The target is a lipoyl-binding domain-containing protein from Bacillota.

Target sequence: MEKKLLMPKLRPEMEKAVLCAWLKEVGDEIKSGEPVYEIETDKVVTQVESSYDGVLKSKLYEEGDTVDVLLPVALVEEKQEAV

Starting antibody Fv, with heavy and light chains each numbered sequentially: VH: EVQLQQSGAELVKPGASVKLSCKASGYTFTDYLMHWVKQRPGRGLEWIGRILGNGRYIKYNLKFKSKATLTVDKPSSTAYMQLSSLTSEDSAVYYCARREGGERLPKAYWGQGTTLTVSS VL: QAVVTQESALTTSPGETVTLTCRSSTGAVTEDNYRNWVQEKPRHLFTGLIGGTSNRAPGVPARFSGSLIGNKAALTITGAQTEDEAIYFCALRFGHEYVFGGGTKLTVL

Co-folded model of the target and the binder:
């Protein structure tokens, strides 16, 4: 199942941030809570963690891109739990 | 309104250097990547490189890494490209282009181009 | 070095659907190649049309759409108009570098 990792809105007034680094590559396995990319706001770098277990499917922006908050930044192919 | 105003045509001799400019207006210059593109007749477009308007995140096409140097001047919202050791192969029209914001949008804003002629 | 290949020229008529393609020498075009379509009209008038999956730039008519077809990027013009006569460039990203195709001259007769 495909899931989106978003540009987080870290503060009420935040409208955008720079994607400053990718910490994973397409095809890498990721675990919930694991950092996937870094963003920069006002010279503060913050790591963005995955909310999902799965595989990084796509990177939607390159390093140096400014991205509006709440837009998709990465696509994750989530592992489905057996139930 | 986003505008990219490029410097005027240049006529230079082989072996010289030239510095081309791209003045941006209508947006927060330091927040966006500026791309540079070369166009020669019959040879299409070539991507030269890009630089974030704050001077960081510089990347070059390997073909141009020893030819082009990208810089910015933040107070004037101006991007620069210096071309060194000019030859007739550097005669072209050069464009700056800025990416539209949001999801993976195309490079929607292009400068008008600067014609460079390298002639003895 | 990756090579991006496009049809050199295509001819269509007003009202017809035409598809321009964009092939990578390294293999199938994927989402990670950040497909970008650019239109050049006379006097070096460049306009970005489509980026990424199929996002149209602001002001681009809905008749322009981007897709992946048979391992290639595709630009489709549904109901071509005479003003669509132009040169269309595809750009694909490989790592951190962009490579343009040679451009397709579209003639609308």
């Amino acid at each position: 199942m495909e899931k989106k990792l978003l540009m987080p809105k870290l503060r009420p007034e935040m409208e955008k941030a720079v994607l400053c680094a990718w910490l994973k590559e397409v095809g890498d396995e990721i675990k919930s809570g694991e950092p996937v990319y870094e963003i920069e706001t006002d010279k503060v770098v913050t790591q963005v963690e995955s909310s999902y277990d799965g595989v990084l499917k796509s990177k939607l922006y390159e390093e140096g891109d400014t991205v509006d908050v709440l837009l998709p930044v990465a696509l994750v192919e989530e592992k489905q739990e057996a139930v | 309104e986003v505008q990219l105003q490029q410097s005027g045509a240049e006529l230079v001799k082989p072996g010289a250097s030239v510095k081309l400019s791209c003045k941006a207006s209508g947006y927060t210059f330091t927040d966006y990547l500026m791309h540079w593109v070369k166009q020669r007749p019959g040879r299409g477009l070539e991507w030269i490189g890009r630089i974030l308007g704050n001077g960081r995140y510089i990347k070059y096409n390997l073909k141009f890494k020893s030819k082009a140097t990208l810089t910015v001047d933040k107070p004037s919202s101006t991007a620069y490209m210096q071309l060194s050791s000019l030859t007739s192969e550097d005669s072209a029209v050069y464009y700056c282009a800025r990416r539209e914001g949001g999801e993976r949008l195309p490079k929607a804003y292009w400068g008008q181009g600067t014609t460079l002629t390298v002639s003895s | 070095q990756a090579v991006v290949t496009q049809e050199s020229a295509l001819t269509t008529s007003p009202g017809e659907t035409v598809t321009l393609t964009c092939r990578s020498s390294t293999g199938a075009v994927t989402e990670d190649n950040y497909r970008n379509w650019v239109q050049e009209k006379p006097r070096h008038l460049f306009t970005g049309l489509i980026g990424g999956t199929s996002n149209r730039a602001p002001g681009v008519p809905a008749r322009f759409s981007g897709s992946l077809i048979g391992n290639k990027a595709a630009l489709t013009i549904t109901g071509a108009q005479t003003e669509d006569e132009a040169i269309y460039f595809c750009a694909l990203r490989f790592g951190h570098e962009y490579v343009f195709g040679g451009g397709t001259k579209l003639t609308v007769l």

All structures and binding outcomes here are a model's predictions, not measurements.

## Trial 1: Heavy 33 and 99

The starting design, our first template, has no reliable pose from which to read contacts. What follows from swapping heavy Leu33 to Ala in CDR-H1 and heavy Arg99 to Ser in CDR-H3?

Prediction: The design is about as likely to bind as before, and the template stays. The shorter side chains still leave the pose uncertain.

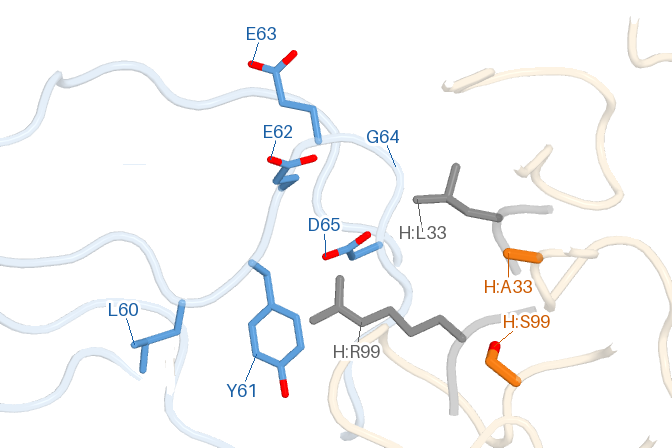
Heavy Leu33 to Ala and Arg99 to Ser near target Leu60 through Asp65, with old side chains gray, new ones orange and target residues blue. These views use one predicted model apiece and draw its polar contacts as dashes; the discussion ignores those that don't recur across predictions.

## Trial 2: Heavy 57 and 103

Still without known contacts, what happens with heavy Tyr57 to Phe in CDR-H2 and heavy Glu103 to Asn in CDR-H3?

Prediction: Binding becomes more likely, and this is the new template. Phe57 rests against target Cys20, Glu63 and Gly64, while Asn103 grazes target Tyr61, Thr66 and Leu71. Shedding a hydroxyl, or a negative charge near this acidic surface, may help.

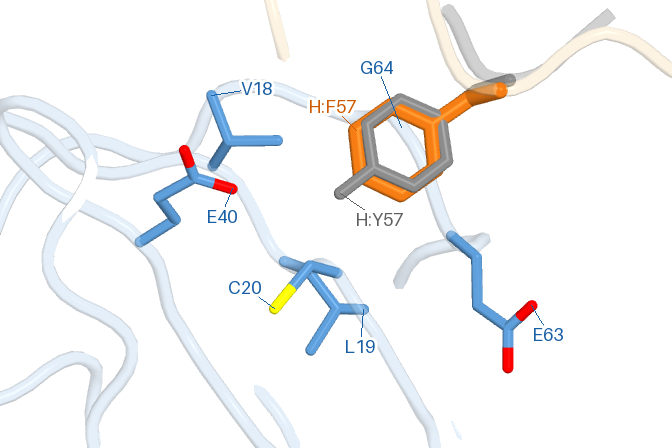
Heavy Tyr57 to Phe beside target Cys20, Glu63 and Gly64.

## Trial 3: Heavy 31 and 101

Heavy Asp31 in CDR-H1 forms a salt bridge with target Lys16 and a backbone hydrogen bond to target Thr66. Heavy Gly101 in CDR-H3 has no lasting contact. How do Asp31 to Glu and Gly101 to Lys fare?

Prediction: The model finds binding far more likely, so both swaps enter the template. The pose shifts. Glu31 keeps the bridge and packs against both partners, Lys101 meets target Thr66, and heavy Asn103 gains hydrogen bonds to the backbone of target Lys59 and Leu60. Longer side chains may seat the loops better, though neither is tested alone.

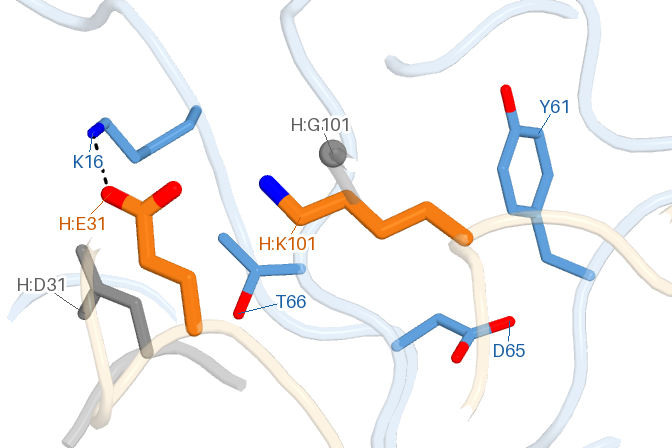
Heavy Asp31 to Glu and Gly101 to Lys near target Lys16 and Thr66.

## Trial 4: Heavy 52 and 107

Heavy Leu52 in CDR-H2 lies against target Gly64, while heavy Lys107 in CDR-H3 has no regular partner. What about Leu52 to Asn with Lys107 to Phe?

Prediction: This design is more likely to bind and becomes the template. Asn52 hydrogen-bonds to the backbone of target Gly64, and heavy Lys101 now does so at target Thr66. Phe107 has no regular partner either, so any contribution is probably indirect.

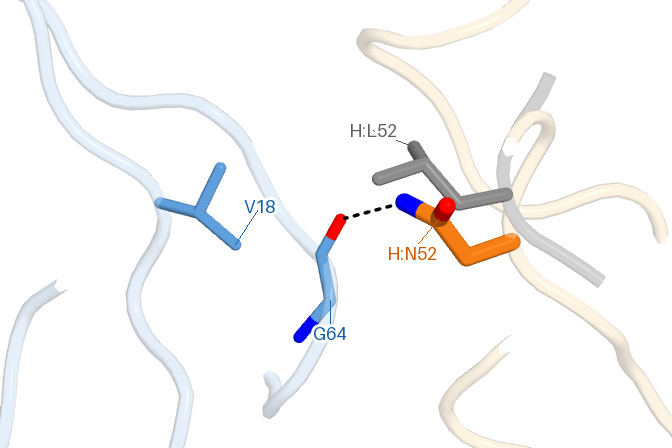
Heavy Leu52 to Asn near target Val18 and Gly64.

## Trial 5: Heavy 57 and light 93

Heavy Phe57 covers target Val18, Cys20, Glu63 and Gly64, and light Arg93 in CDR-L3 forms a salt bridge with target Glu62. What comes of Phe57 to Ile and Arg93 to Gly?

Prediction: Binding is far less likely, and the template stands. Ile57 misses target Val18, and Gly93 cannot form the bridge. Reduced nonpolar coverage, lost charge pairing or both could be responsible.

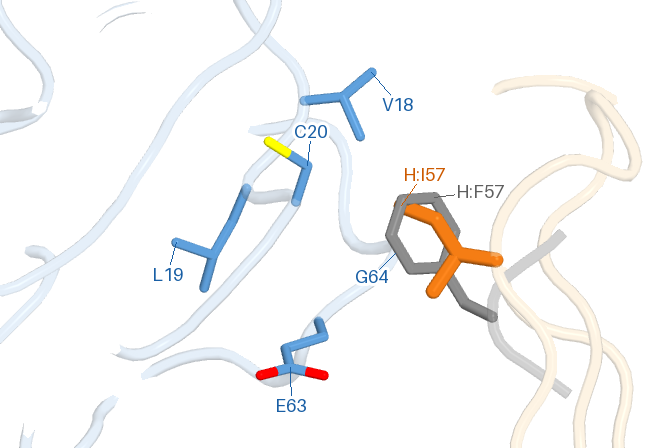
Heavy Phe57 to Ile beside target Val18, Cys20, Glu63 and Gly64.

## Trial 6: Heavy 103 and 104

Heavy Asn103 hydrogen-bonds to the backbone of target Lys59, Leu60 and Tyr61. Heavy Arg104 hydrogen-bonds to target Ser58 and leans on Leu60. How do Asn103 to Arg and Arg104 to Pro compare?

Prediction: The pair is less likely to bind and is dropped. All those hydrogen bonds vanish, leaving only contact with target Leu60. Arginine may be too long for asparagine's place, and proline has no hydrogen-bond donor.

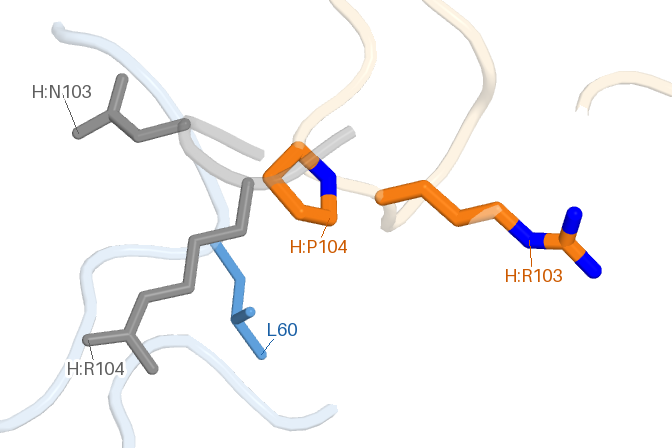
Heavy Asn103 to Arg and Arg104 to Pro near target Leu60, with the old binder overlaid on the new pose.

## Trial 7: Heavy 31 and 33

Heavy Glu31 pairs with target Lys16 and bonds backbone to backbone with target Thr66. Heavy Leu33 touches target Glu62 and Gly64. What do Glu31 to Gln and Leu33 to Val do?

Prediction: By the model, binding is less likely, so the template holds. Neutral Gln31 keeps its packing but loses the salt bridge and backbone bond, while shorter Val33 reaches only target Gly64. Either loss could matter.

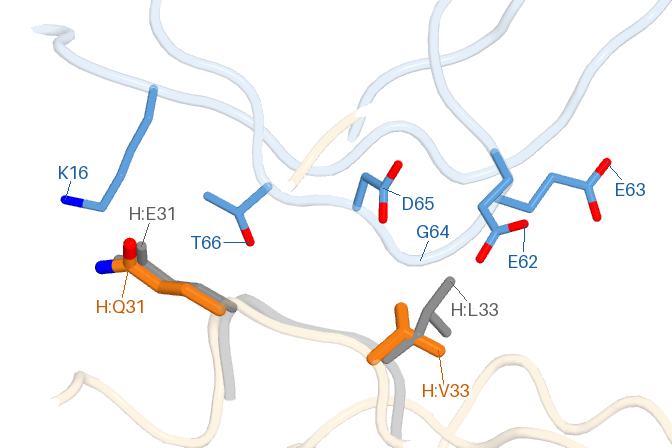
Heavy Glu31 to Gln and Leu33 to Val near target Lys16, Glu62, Gly64 and Thr66.

## Trial 8: Heavy 31 and light 93

Heavy Glu31 and light Arg93 form salt bridges with target Lys16 and Glu62, respectively. What if the swaps are Glu31 to Arg and Arg93 to Lys?

Prediction: The design is much less likely to bind and is set aside. Lys93 preserves its bridge, but Arg31 puts a positive charge beside target Lys16. That repulsion is the likelier cause.

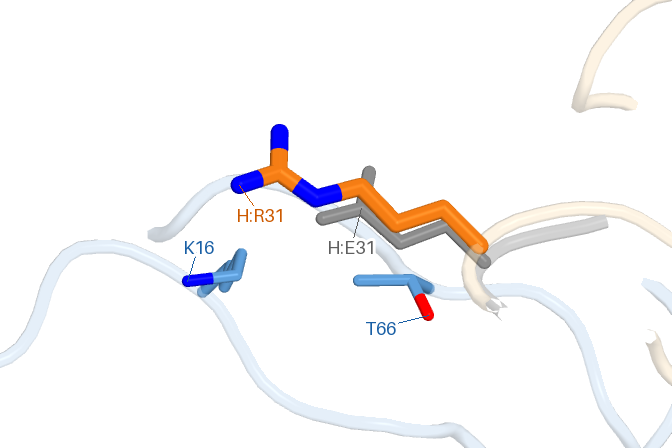
Heavy Glu31 to Arg beside target Lys16 and Thr66.

## Trial 9: Light 97

Light Glu97 in CDR-L3 makes no sustained contact with the target. What does Glu97 to Leu change?

Prediction: Binding is about equally likely, and the template is kept. Leu97 also stays clear of the target, which probably explains the tolerance.

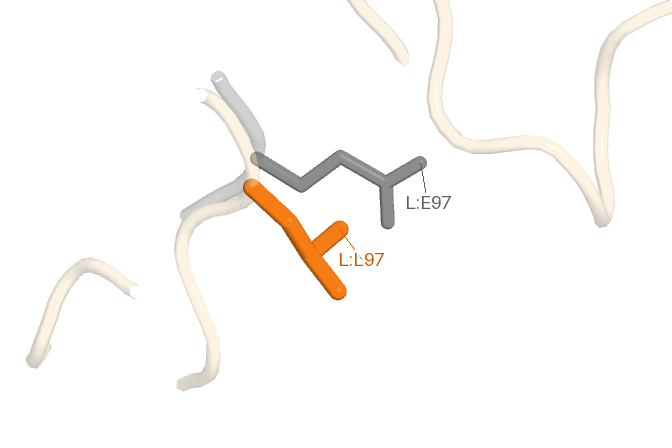
Light Glu97 to Leu, with no target residue near enough to draw.

## Trial 10: Heavy 31 and 57

Heavy Glu31 engages target Lys16 and Thr66, while heavy Phe57 covers the patch around target Cys20. How do Glu31 to Ser and Phe57 to Tyr perform?

Prediction: They leave the design less likely to bind and are not kept. Tyr57 retains the packing and adds a hydrogen bond to target Glu40, but Ser31 only brushes its partners. The missing salt bridge plausibly outweighs the added bond.

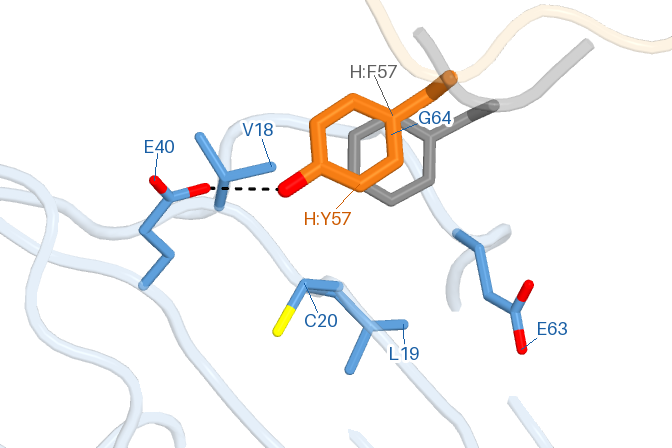
Heavy Phe57 to Tyr near target Val18, Cys20 and Glu40.

## Trial 11: Heavy 103 and light 34

Heavy Asn103 holds the backbone of target Lys59 through Tyr61, and light Tyr34 in CDR-L1 also hydrogen-bonds to that of Lys59. What results from Asn103 to Arg with Tyr34 to Lys?

Prediction: Binding becomes far less likely, and the template remains. Neither new residue keeps a stable contact. Long, flexible, positive side chains seem poorly suited to this stretch of backbone.

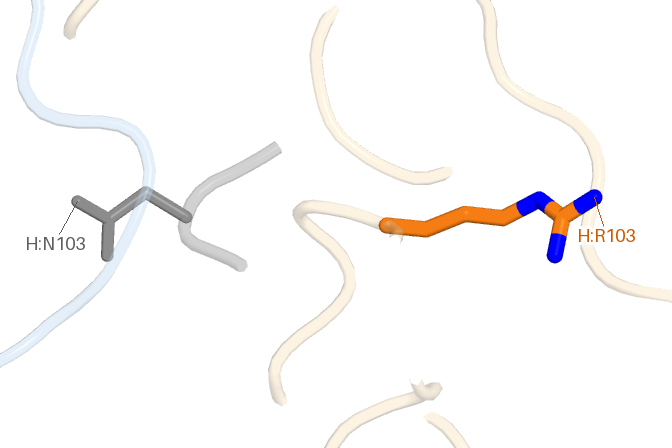
Heavy Asn103 to Arg, with the old binder overlaid on the new pose and no target residue in range.

## Trial 12: Heavy 52 and 101

Heavy Asn52 bonds to the backbone of target Gly64. Heavy Lys101 packs against target Tyr61 and Thr66 and bonds to the latter's backbone. What about Asn52 to Ser and Lys101 to Thr?

Prediction: The model rates this pair far less likely to bind, so it is discarded. Ser52 scarcely meets target Gly64, and Thr101 loses its hold. Both may be too short.

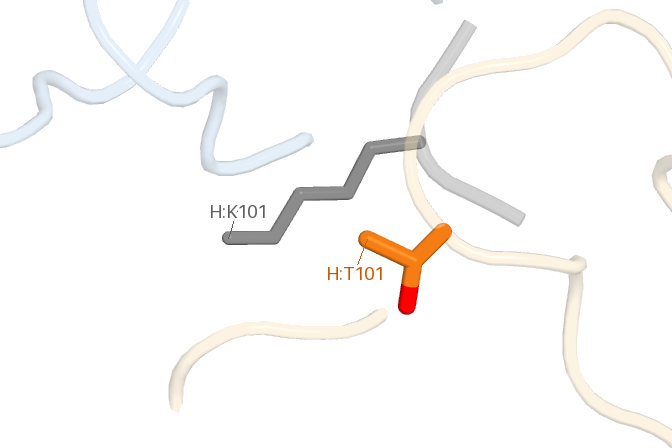
Heavy Lys101 to Thr, with the old binder overlaid on the new pose and no target residue in range.

## Trial 13: Heavy 52

Heavy Asn52 hydrogen-bonds to the backbone of target Gly64. What happens with Asn52 to Leu alone?

Prediction: The likelihood of binding hardly moves, and Asn52 stays. Leu52 packs against target Gly64 instead, so the hydrogen bond appears dispensable. This suggests that heavy Phe107 contributed in trial 4, though contacts do not show how.

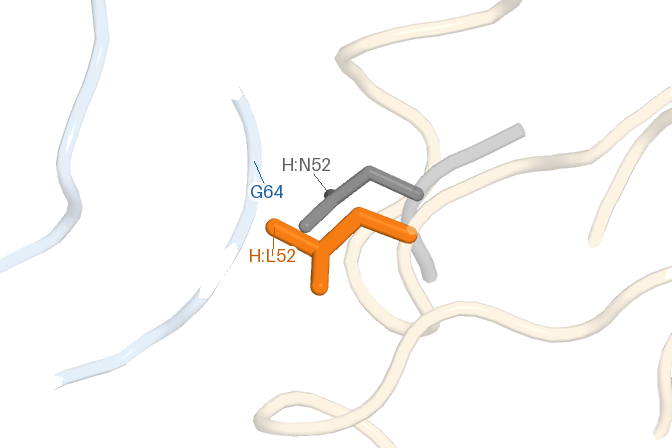
Heavy Asn52 to Leu beside target Gly64.

## Trial 14: Heavy 52 and 103

Heavy Asn52 and Asn103 bond to the target backbone, at Gly64 and at Lys59 through Tyr61. How do Asn52 to Ser and Asn103 to Lys fare?

Prediction: Binding is much less likely, leaving the template unchanged. Ser52 skims target Gly64, and Lys103 has no consistent contact. The lost hydrogen bonds at 103 are a likely cause, but Ser52 may share responsibility.

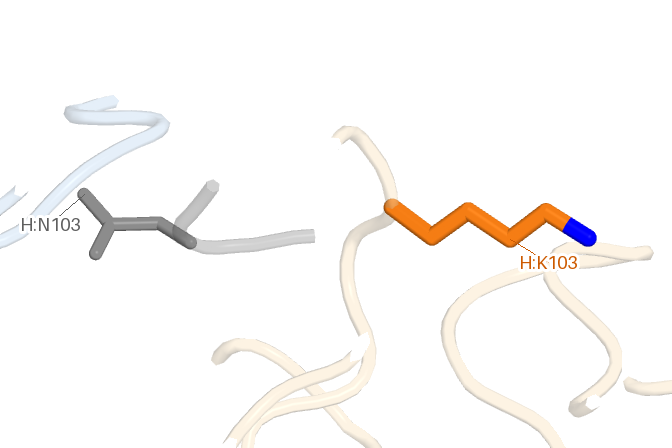
Heavy Asn103 to Lys, with the old binder overlaid on the new pose and no target residue in range.

## Trial 15: Heavy 104 and light 34

Heavy Arg104 hydrogen-bonds to target Ser58 and touches Leu60, while light Tyr34 bonds to the backbone of target Lys59. What follows from Arg104 to Ile and Tyr34 to Phe?

Prediction: This design is less likely to bind and is not carried forward. Ile104 still touches target Leu60, but both hydrogen bonds go, as does heavy Lys101's hold on target Thr66. This edge seems to prefer polar groups.

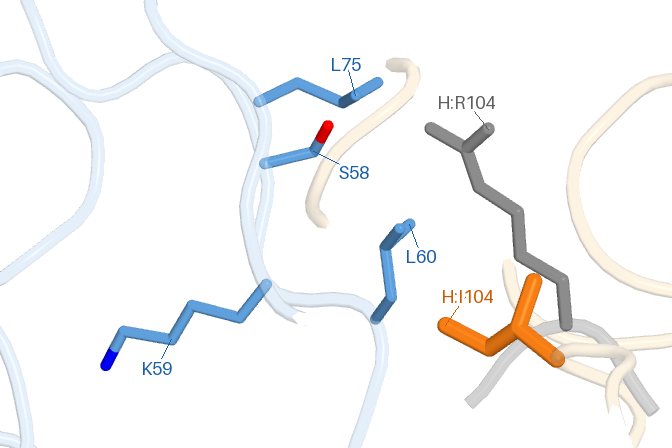
Heavy Arg104 to Ile near target Ser58, Lys59 and Leu60.

## Trial 16: Heavy 30

Heavy Thr30 in CDR-H1 just grazes target Thr66. What does Thr30 to Gln do?

Prediction: The design is about as likely to bind, and the template stays. Gln30 makes the same glancing contact, suggesting a peripheral position.

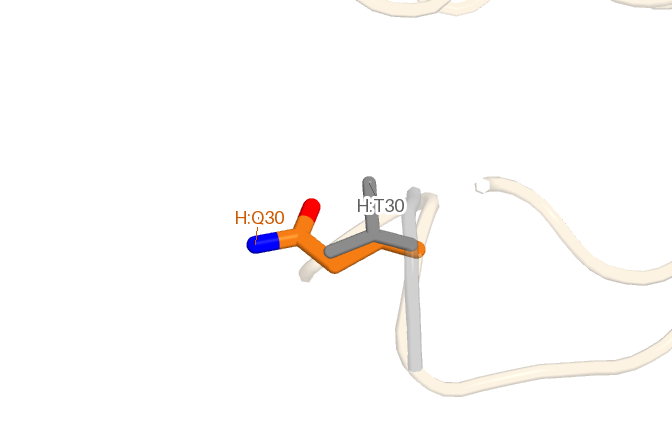
Heavy Thr30 to Gln, with no target residue near enough to draw.

## Trial 17: Heavy 105

Heavy Leu105 in CDR-H3 has no lasting target contact. What comes of Leu105 to Ala?

Prediction: Binding is more likely by the model, and this becomes the template. Ala105 makes no lasting contact either, but heavy Arg99 gains a salt bridge with target Glu62, and the backbone of heavy Gly102 bonds to target Asp65. Some contacts fade, including light Tyr34's bond to target Lys59. A smaller side chain may let the loop settle differently.

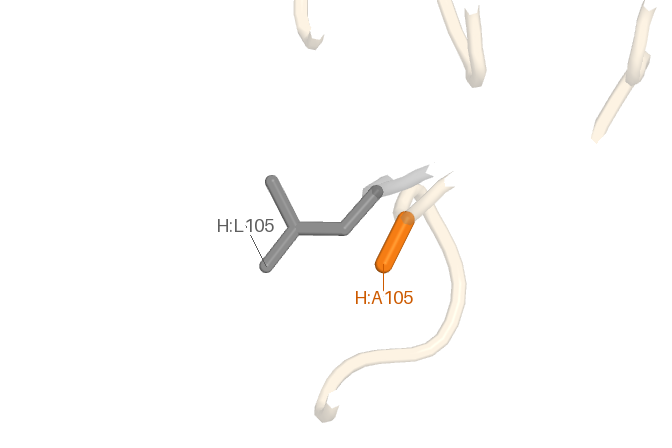
Heavy Leu105 to Ala, with no target residue near enough to draw.

## What the predictions favor

The design from trial 17 is the best overall, with a confidently modelled interface and a far higher predicted likelihood of binding than the start. It carries heavy Glu31, Asn52, Phe57, Lys101, Asn103, Ala105 and Phe107.

Final sequence: VH: EVQLQQSGAELVKPGASVKLSCKASGYTFTEYLMHWVKQRPGRGLEWIGRINGNGRFIKYNLKFKSKATLTVDKPSSTAYMQLSSLTSEDSAVYYCARREKGNRAPFAYWGQGTTLTVSS VL: QAVVTQESALTTSPGETVTLTCRSSTGAVTEDNYRNWVQEKPRHLFTGLIGGTSNRAPGVPARFSGSLIGNKAALTITGAQTEDEAIYFCALRFGHEYVFGGGTKLTVL

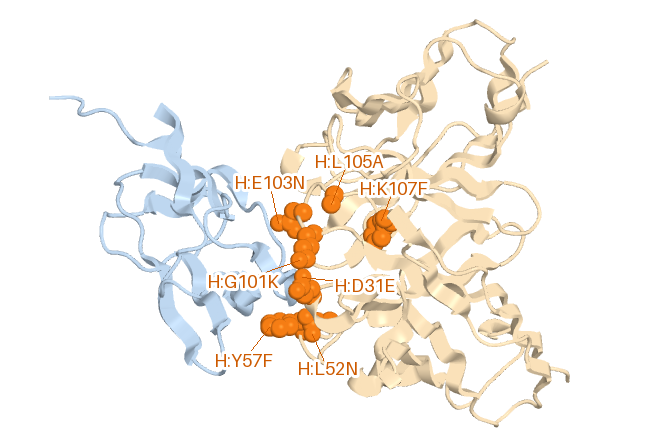
The final complex, with the target pale blue, the binder pale orange and side chains that differ from the start as orange spheres.

The predictions favor matched charges around target Ser58 through Thr66. Heavy Arg50, heavy Arg99 and light Arg93 surround target Glu62, and Arg99 also reaches target Asp65. Nearby, heavy Arg56 pairs with target Glu40, and heavy Glu31 with target Lys16.

They also favor hydrogen bonds from a compact amide at heavy 103 to the backbone of target Lys59 through Tyr61, from lysine at heavy 101 to that of target Thr66, and from arginine at heavy 104 to target Ser58. An aromatic ring at heavy 57 covers target Val18 and Cys20, while target Gly64 takes heavy Leu33 and either Asn or Leu at heavy 52. A small residue suits heavy 105.

The modelled results argue against neutral or positive residues at heavy 31, long positive ones at heavy 103, shorter ones at heavy 52 and 101, and removing the polar groups of heavy 104 and light 34 or the charge of light 93. These cautions come from paired swaps, so each position's share remains uncertain.